Student: How does a nanobody grip a surface where small nonpolar side chains and charged ones sit side by side? The target is cytokinin riboside 5'-monophosphate phosphoribohydrolase from Veillonellaceae.

Target sequence: MTQPKTITVYCGSRPGKRKEYAQFAAEFGSRLGREGYAMLFGGGRLGLMGVTADAALAAGATVTGIIPEVFVDKEQAHTGVSHLEVVKDMNVRKKKLIQLGDAFVILPGGFGTLEEFADTADWIHIYQQSNRPVIVANICGLYDPLKTLIRTYMEEGFMDRDEWSNLHFCTTSDQIFSILRESLTDGDVK

Starting nanobody: QVQLQESGGGLVQAGGSLRLSCAASGTTSDIWGAGWYRQAPGKEREFVATIYLEVVILYADSVKGRFTISRDNAKNTVYLQMNSLKPEDTAVYYCAVTFEDDVDRDYWGQGTQVTVSS

Backbone model:
């Protein structure tokens, strides 16, 4: 395969309280472009979505946004991305973000980002696609409670650790890109 | 109501300079993030430069070293200094601003024409 691997990025439409969130989003987006990946995301310009997309664009990445019709009307669409696809509703957006990504990175965000994580992780598990990594960027400990909850699911027998080897919690971009390189080799089938 | 007033566009010879301004009025909030985008005839809108929290400053490869984005928080104004202008820089330039007190809304200017003659 000569096409760049596509990384679906989920993150907040708000910046969050700590400047470290935007700093990491920019670092991640820039590195995503430098390492030759394409970026796929929700298509908004607000918050960390905009920071990550702008950083990837500045580093030469192809950035594709998928945005519901209602958000375009409120001028939330990132019209500066490489490709912007307008879809009818959130369900079409969510499906495309999952289906078109080779890997998934969850940056800081709120409840909508959590929903996207859960939907993606469950989809990949149900369809037995464990060759597609799902990586949570646990910046400033934001996702410590989520990590604990998942551990509890495993301890209580609702998740089998061996069936979830594609789920990763990381605290640095080095850890994330190490996983991406190991998981996303040329010629592999998703 | 929040309004963005873009200014500083115009006609300039290749190699010249222009300074675009995007002044925000109708708010007392500081700027969280701002950027400049451009659209040439027959082309899609493209990213030019953004500034977030004064700590993240990003440029498209095509303008690095020639353009400088900055902001003046006291005036709620964003600037784009454009040096060494090329005919390829000819476009309508748009500013976009997000404010700290309303991070759920992005404001856009109506655009200012920049024309670079050879």
């Amino acid at each position: 395969m000569t096409q760049p691997k596509t990384i679906t990025v989920y993150c907040g439409s708000r910046p969050g309280k700590r400047k470290e969130y935007a700093q990491f989003a920019a670092e991640f987006g820039s590195r995503l472009g430098r390492e030759g990946y394409a970026m796929l995301f929700g298509g908004g310009r607000l918050g960390l979505m905009g920071v990550t997309a702008d950083a990837a664009l500045a580093a030469g990445a192809t950035v594709t946004g998928i945005i519901p019709e209602v958000f375009v009307d409120k001028e939330q669409a990132h019209t500066g991305v490489s490709h912007l696809e307008v879809v009818k509703d959130m369900n079409v957006r969510k499906k495309k973000l999952i289906q078109l990504g080779d890997a998934f990175v969850i940056l800081p965000g709120g409840f909508g980002t959590l929903e996207e994580f859960a939907d993606t992780a469950d989809w990949i598990h149900i369809y037995q696609q464990s060759n597609r990594p799902v990586i949570v960027a646990n910046i400033c400990g934001l996702y410590d409670p989520l990590k604990t909850l998942i551990r509890t699911y495993m301890e209580e027998g609702f998740m089998d650790r061996d069936e979830w080897s594609n789920l990763h919690f990381c605290t640095t971009s080095d850890q994330i890109f190490s996983i991406l390189r190991e998981s996303l080799t040329d010629g592999d089938v998703k | 109501q929040v309004q963005l007033q873009e200014s500083g566009g115009g006609l300039v010879q290749a190699g010249g300079s222009l300074r675009l301004s995007c002044a925000a009025s109708g708010t007392t909030s500081d700027i969280w993030g701002a950027g400049w985008y451009r659209q040439a005839p027959g082309k899609e809108r493209e990213f030019v430069a953004t500034i977030y929290l004064e700590v993240v400053i990003l440029y498209a490869d095509s303008v690095k070293g020639r353009f400088t984005i900055s902001r003046d928080n006291a005036k709620n104004t964003v600037y784009l200094q454009m040096n060494s202008l090329k005919p390829e820089d000819t476009a309508v330039y748009y500013c976009a601003v997000t404010f700290e007190d309303d991070v759920d809304r992005d404001y856009w200017g109506q655009g200012t024409q920049v024309t670079v003659s050879s």

Tutor: It must bury the greasy parts while leaving the charges with partners or water. Here the target's helices present A26, V51, D54, A55 and A58, and its loops present R14, P15, R45 and L46. Numbering runs sequentially along each chain, without an antibody scheme. Every structure, gain, loss and tie we discuss is a computational estimate.

Student: The nanobody's V56, in CDR2, rests on target A26. Would you expect V56I to destabilise the complex?

Tutor: No, it is likely stabilised greatly, and this becomes the parent sequence. Isoleucine reaches target A22 and Q23 as well as A26, so its extra carbon probably covers more of that helix. Nanobody L53 also meets target K19, while nanobody R45 loses a hydrogen bond to target T79.

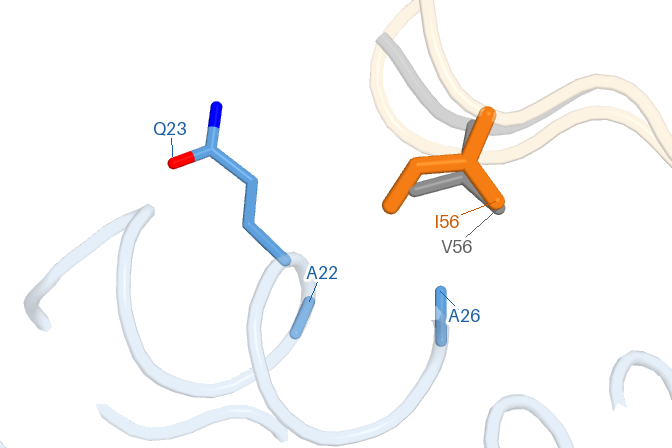
V56I beside target A22, Q23 and A26, with the old side chain gray, the new one orange and target residues blue. Throughout, dashed lines are the polar contacts of just the one model drawn; only those that persist from model to model count as bonds in the text.

Student: In CDR2, Y52 lies against target V51 and D54, hydrogen-bonding to the latter; CDR3's V97 has no steady contact. Is Y52L with V97G expected to keep, gain or lose binding?

Tutor: Likely to lose a great deal, and no reliable pose emerges. Leucine lacks the ring and hydroxyl, and glycine may loosen the loop's base, but either swap could be responsible.

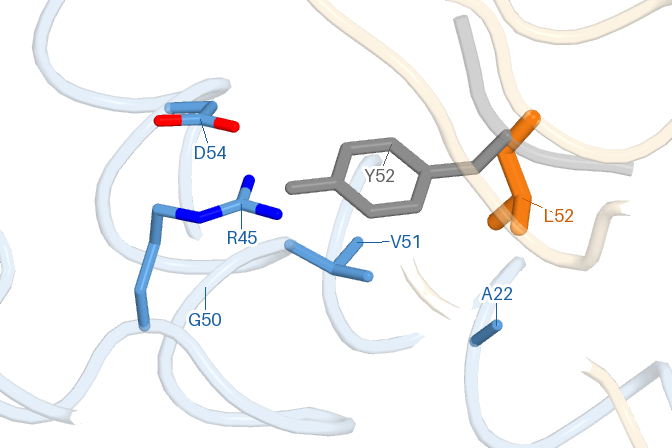
Y52L, laid onto the parent's pose, near target V51 and D54.

Student: CDR3's D104 forms a salt bridge with target R14. Is D104P a predicted gain or loss?

Tutor: Seemingly a large loss, with no trustworthy placement. Proline removes the charge and constrains the backbone, and both could matter.

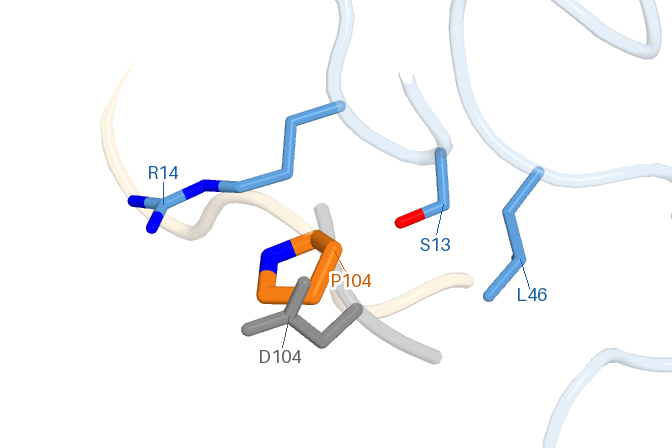
D104P near target S13, R14 and L46.

Student: Would you expect D104Y, replacing that same bridge, to destabilise the complex when paired with Y59Q? Y59, in CDR2, only grazes target A58.

Tutor: Yes, it is likely destabilised. Q59 remains marginal, while Y104 leans on target R14 and hydrogen-bonds to it. A neutral partner may serve arginine less well, though the paired swaps leave that uncertain.

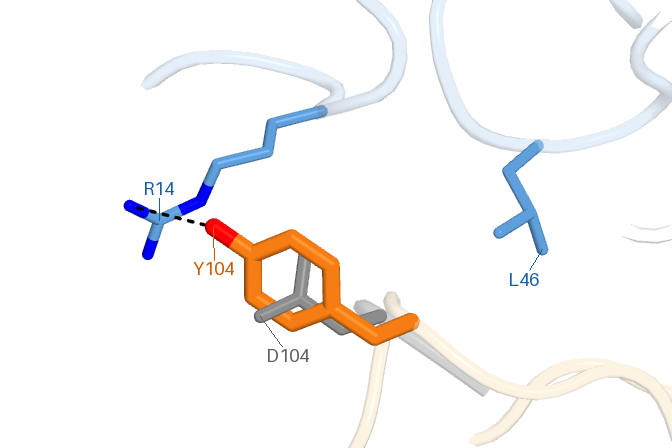
D104Y near target R14 and L46.

Student: In CDR2, I56 covers target A22, Q23 and A26, and L58 covers target D54, A55 and A58. What binding is expected from I56W with L58Q?

Tutor: Likely much weaker, without a dependable pose. Tryptophan may crowd the helix, and glutamine brings a polar amide to the alanines. Their effects cannot be separated here.

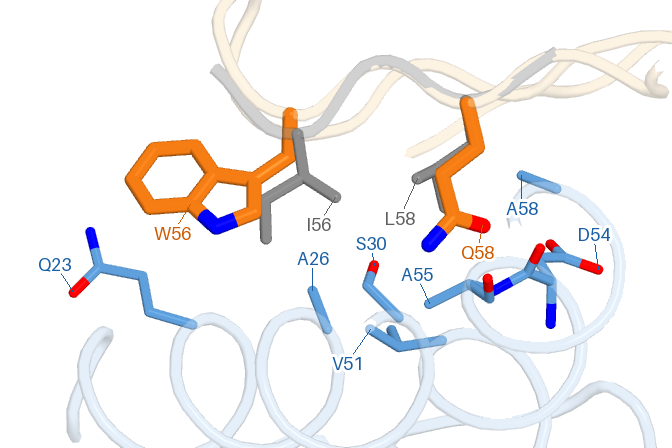
I56W and L58Q, laid onto the parent's pose, near target Q23, A26, D54, A55 and A58.

Student: Does L58N alone, changing the leucine over those alanines, come out as a gain or a loss?

Tutor: Seemingly a large loss in predicted binding. Asparagine still meets target A55 and A58 but leaves D54, although nanobody V103 picks up target R14. Alanine side chains offer an amide no hydrogen bonds, so shedding its water probably goes unrewarded.

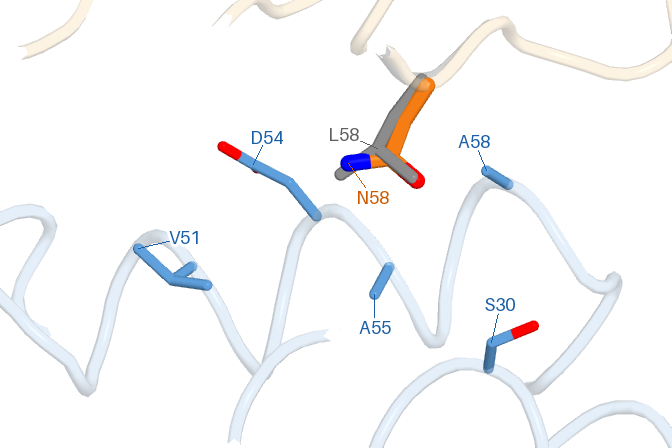
L58N near target D54, A55 and A58.

Student: Would you expect L58H at that spot to destabilise the complex, together with V103M? V103, in CDR3, sits against target P15.

Tutor: Yes, likely severely, and the pose is unresolved. Histidine fits the suspicion that polar groups suit position 58 poorly, but methionine may contribute too.

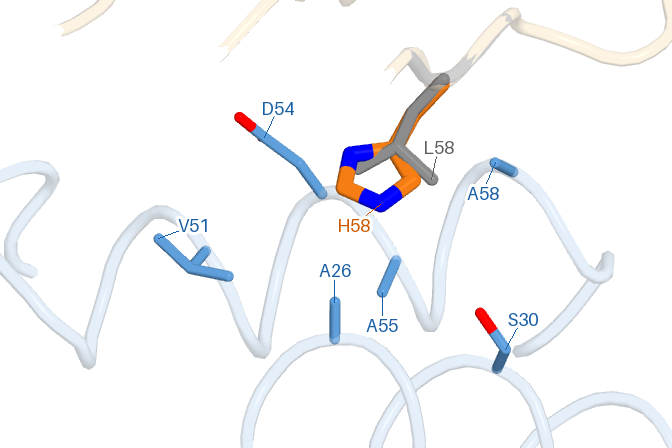
L58H, laid onto the parent's pose, near target D54, A55 and A58.

Student: Returning to D104 and its bridge to target R14, is D104W expected to keep, gain or lose binding?

Tutor: Likely to lose heavily. Tryptophan lies against R14 but cannot pair with its charge. Every replacement tried here is neutral and appears in a poorer candidate, which suggests the charge matters.

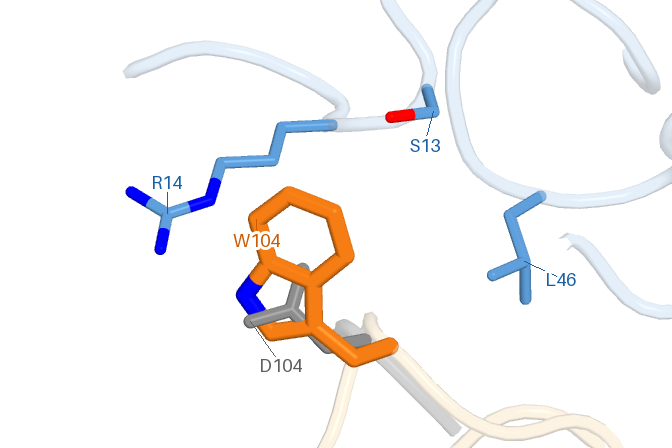
D104W near target S13, R14 and L46.

Student: Is V103L, lengthening the side chain on target P15, a predicted gain or loss?

Tutor: Seemingly neither, so the parent sequence stays. Leucine touches the same proline, and its extra carbon apparently finds nothing more to cover.

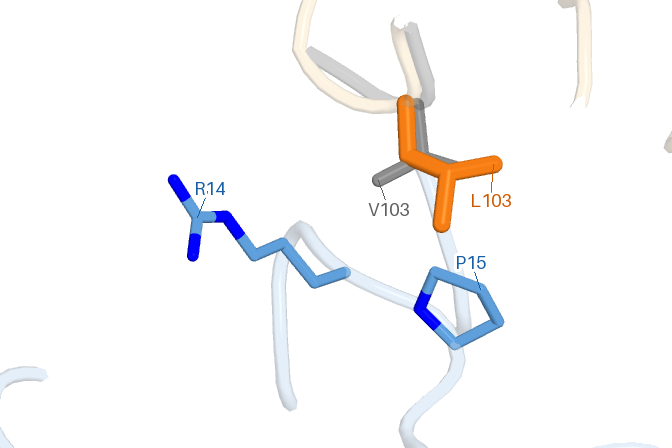
V103L beside target R14 and P15.

Student: Y59 scarcely reaches target A58. Would you expect Y59L to destabilise the complex?

Tutor: No, stability likely stays about the same, and the swap is not kept. Leucine is equally remote, so this position probably contributes little. Nanobody V103 adds contact with target R14, without evident benefit.

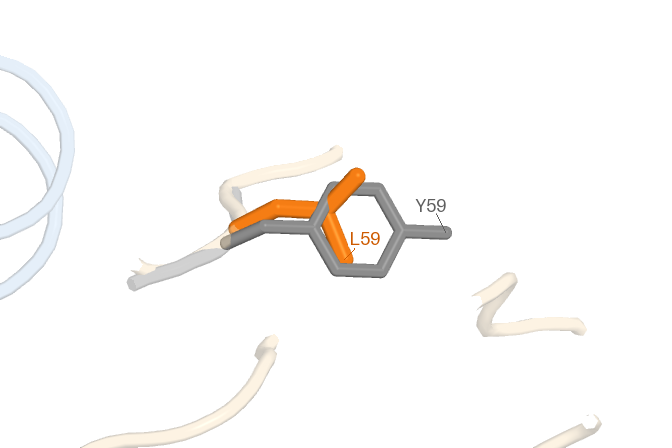
Y59L, with no target residue close enough to be drawn.

Student: CDR3's D106 salt-bridges target R45 and touches L46. What is expected of D106V combined with Y52V, which replaces the tyrosine on target V51 and D54?

Tutor: Likely far weaker binding, with no convincing pose. Both candidates lacking Y52 fare badly, hinting that it matters, but each carries a second swap.

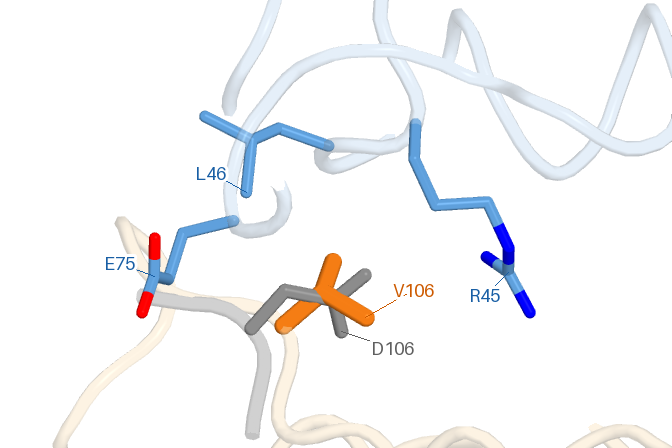
D106V near target R45, L46 and E75.

Student: A96, at the base of CDR3, just brushes target R45. Is A96Y a predicted gain or loss?

Tutor: Seemingly a large loss, and the nanobody cannot be placed with confidence. There is probably no room for a ring there.

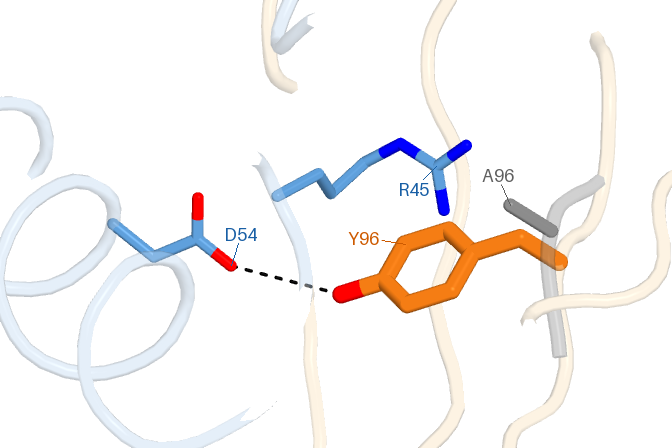
A96Y near target R45 and D54.

Student: CDR3's T98 skims target R45 and L46, where D106 makes its salt bridge and packing contact. Would you expect T98Q with D106G to destabilise the complex?

Tutor: No, it is likely stabilised, and both swaps enter the parent sequence. Q98 rests on target L46 and hydrogen-bonds to the backbone of G47, while G106 hardly touches anything. Nanobody Y37 lets go of target R45, but W32 gains target A22 and V103 gains target R14. Glutamine's reach may outweigh the lost bridge, or glycine may let the loop settle; neither is isolated.

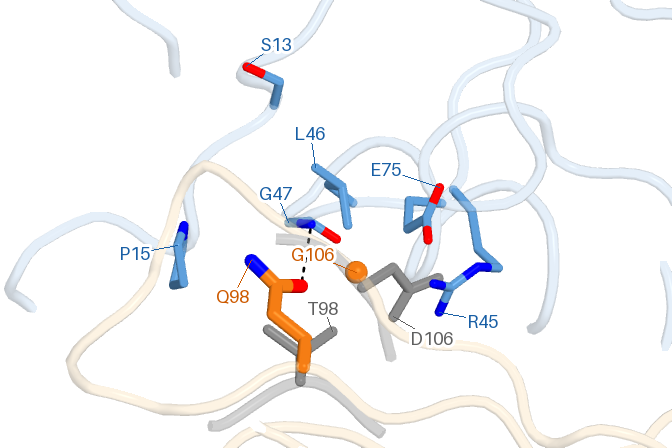
T98Q and D106G near target R45, L46 and G47.

Student: CDR2's V55 sits at the fringe of target Q23. Is V55D expected to keep, gain or lose binding?

Tutor: Likely to gain, and it joins the parent sequence. Aspartate hydrogen-bonds to Q23, and a polar group probably suits this edge better than valine.

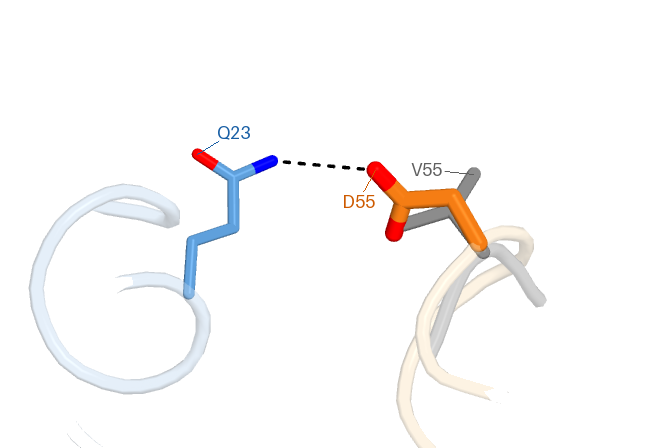
V55D beside target Q23.

Student: Is D55S, replacing that hydrogen-bonding aspartate, a predicted gain or loss?

Tutor: Seemingly a wash, so aspartate stays. Serine hardly reaches target Q23, which suggests the earlier benefit owes more to replacing valine with something polar than to that particular bond.

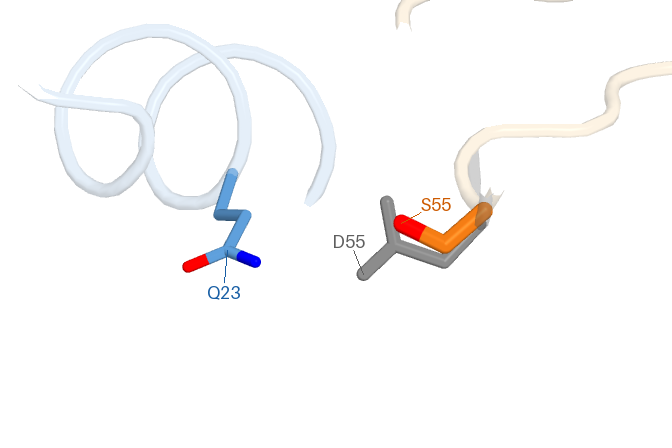
D55S beside target Q23.

Student: Nanobody G106 makes only glancing contact with target R45 and L46. Would you expect G106Q to destabilise the complex?

Tutor: Yes, it is likely destabilised, so glycine stays. Yet glutamine lies against target R45 and hydrogen-bonds to it, and nanobody Y37 regains its own bond there. The contacts do not explain the loss; perhaps the loop benefits from glycine's flexibility or small size.

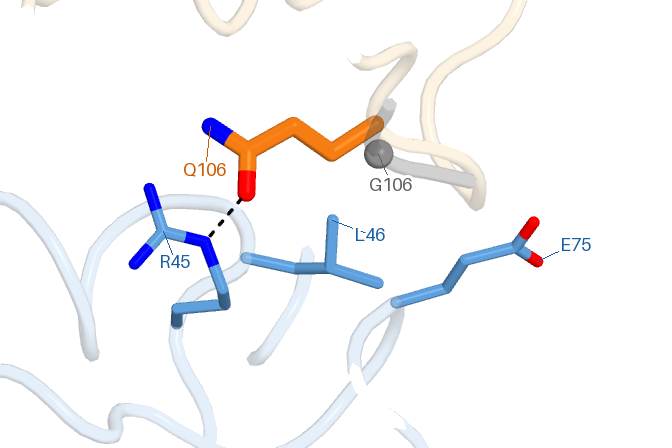
G106Q near target R45, L46 and E75.

Student: Which candidate is best overall?

Tutor: The one carrying V55D, V56I, T98Q and D106G. It is predicted to bind far better than the start, with a confidently modelled interface.

Final nanobody: QVQLQESGGGLVQAGGSLRLSCAASGTTSDIWGAGWYRQAPGKEREFVATIYLEDIILYADSVKGRFTISRDNAKNTVYLQMNSLKPEDTAVYYCAVQFEDDVDRGYWGQGTQVTVSS

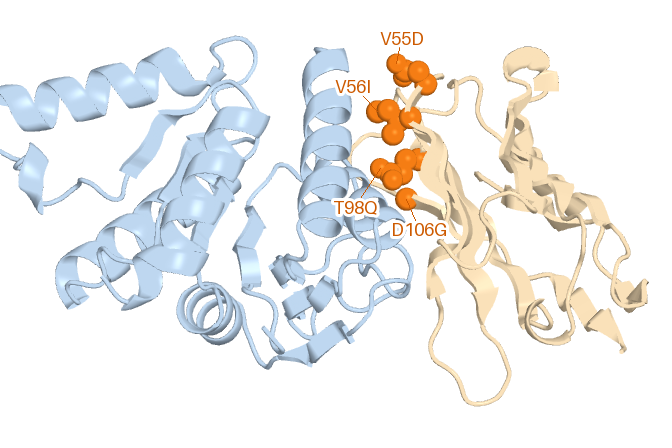
The final complex, with the target pale blue, the nanobody pale orange and side chains that differ from the start as orange spheres.

Student: What does this target want from a binder?

Tutor: On its helices, the predictions favor aliphatic side chains: I56 over target A22, Q23 and A26, and L58 over target A55 and A58. Nanobody Y37, T50 and Y52 hydrogen-bond to target D54, while W32 and F47 add aromatic packing, though none of these is tested alone. At the edge, position 55 does well with aspartate or serine.

On the target's loops, the predictions favor acidic D104 facing R14, valine or leucine at 103 against P15, and Q98 reaching the backbone around L46, paired with G106. They disfavor polar groups at 58, neutral replacements at 104, bulk at 96 and glutamine at 106, even though it adds hydrogen bonds.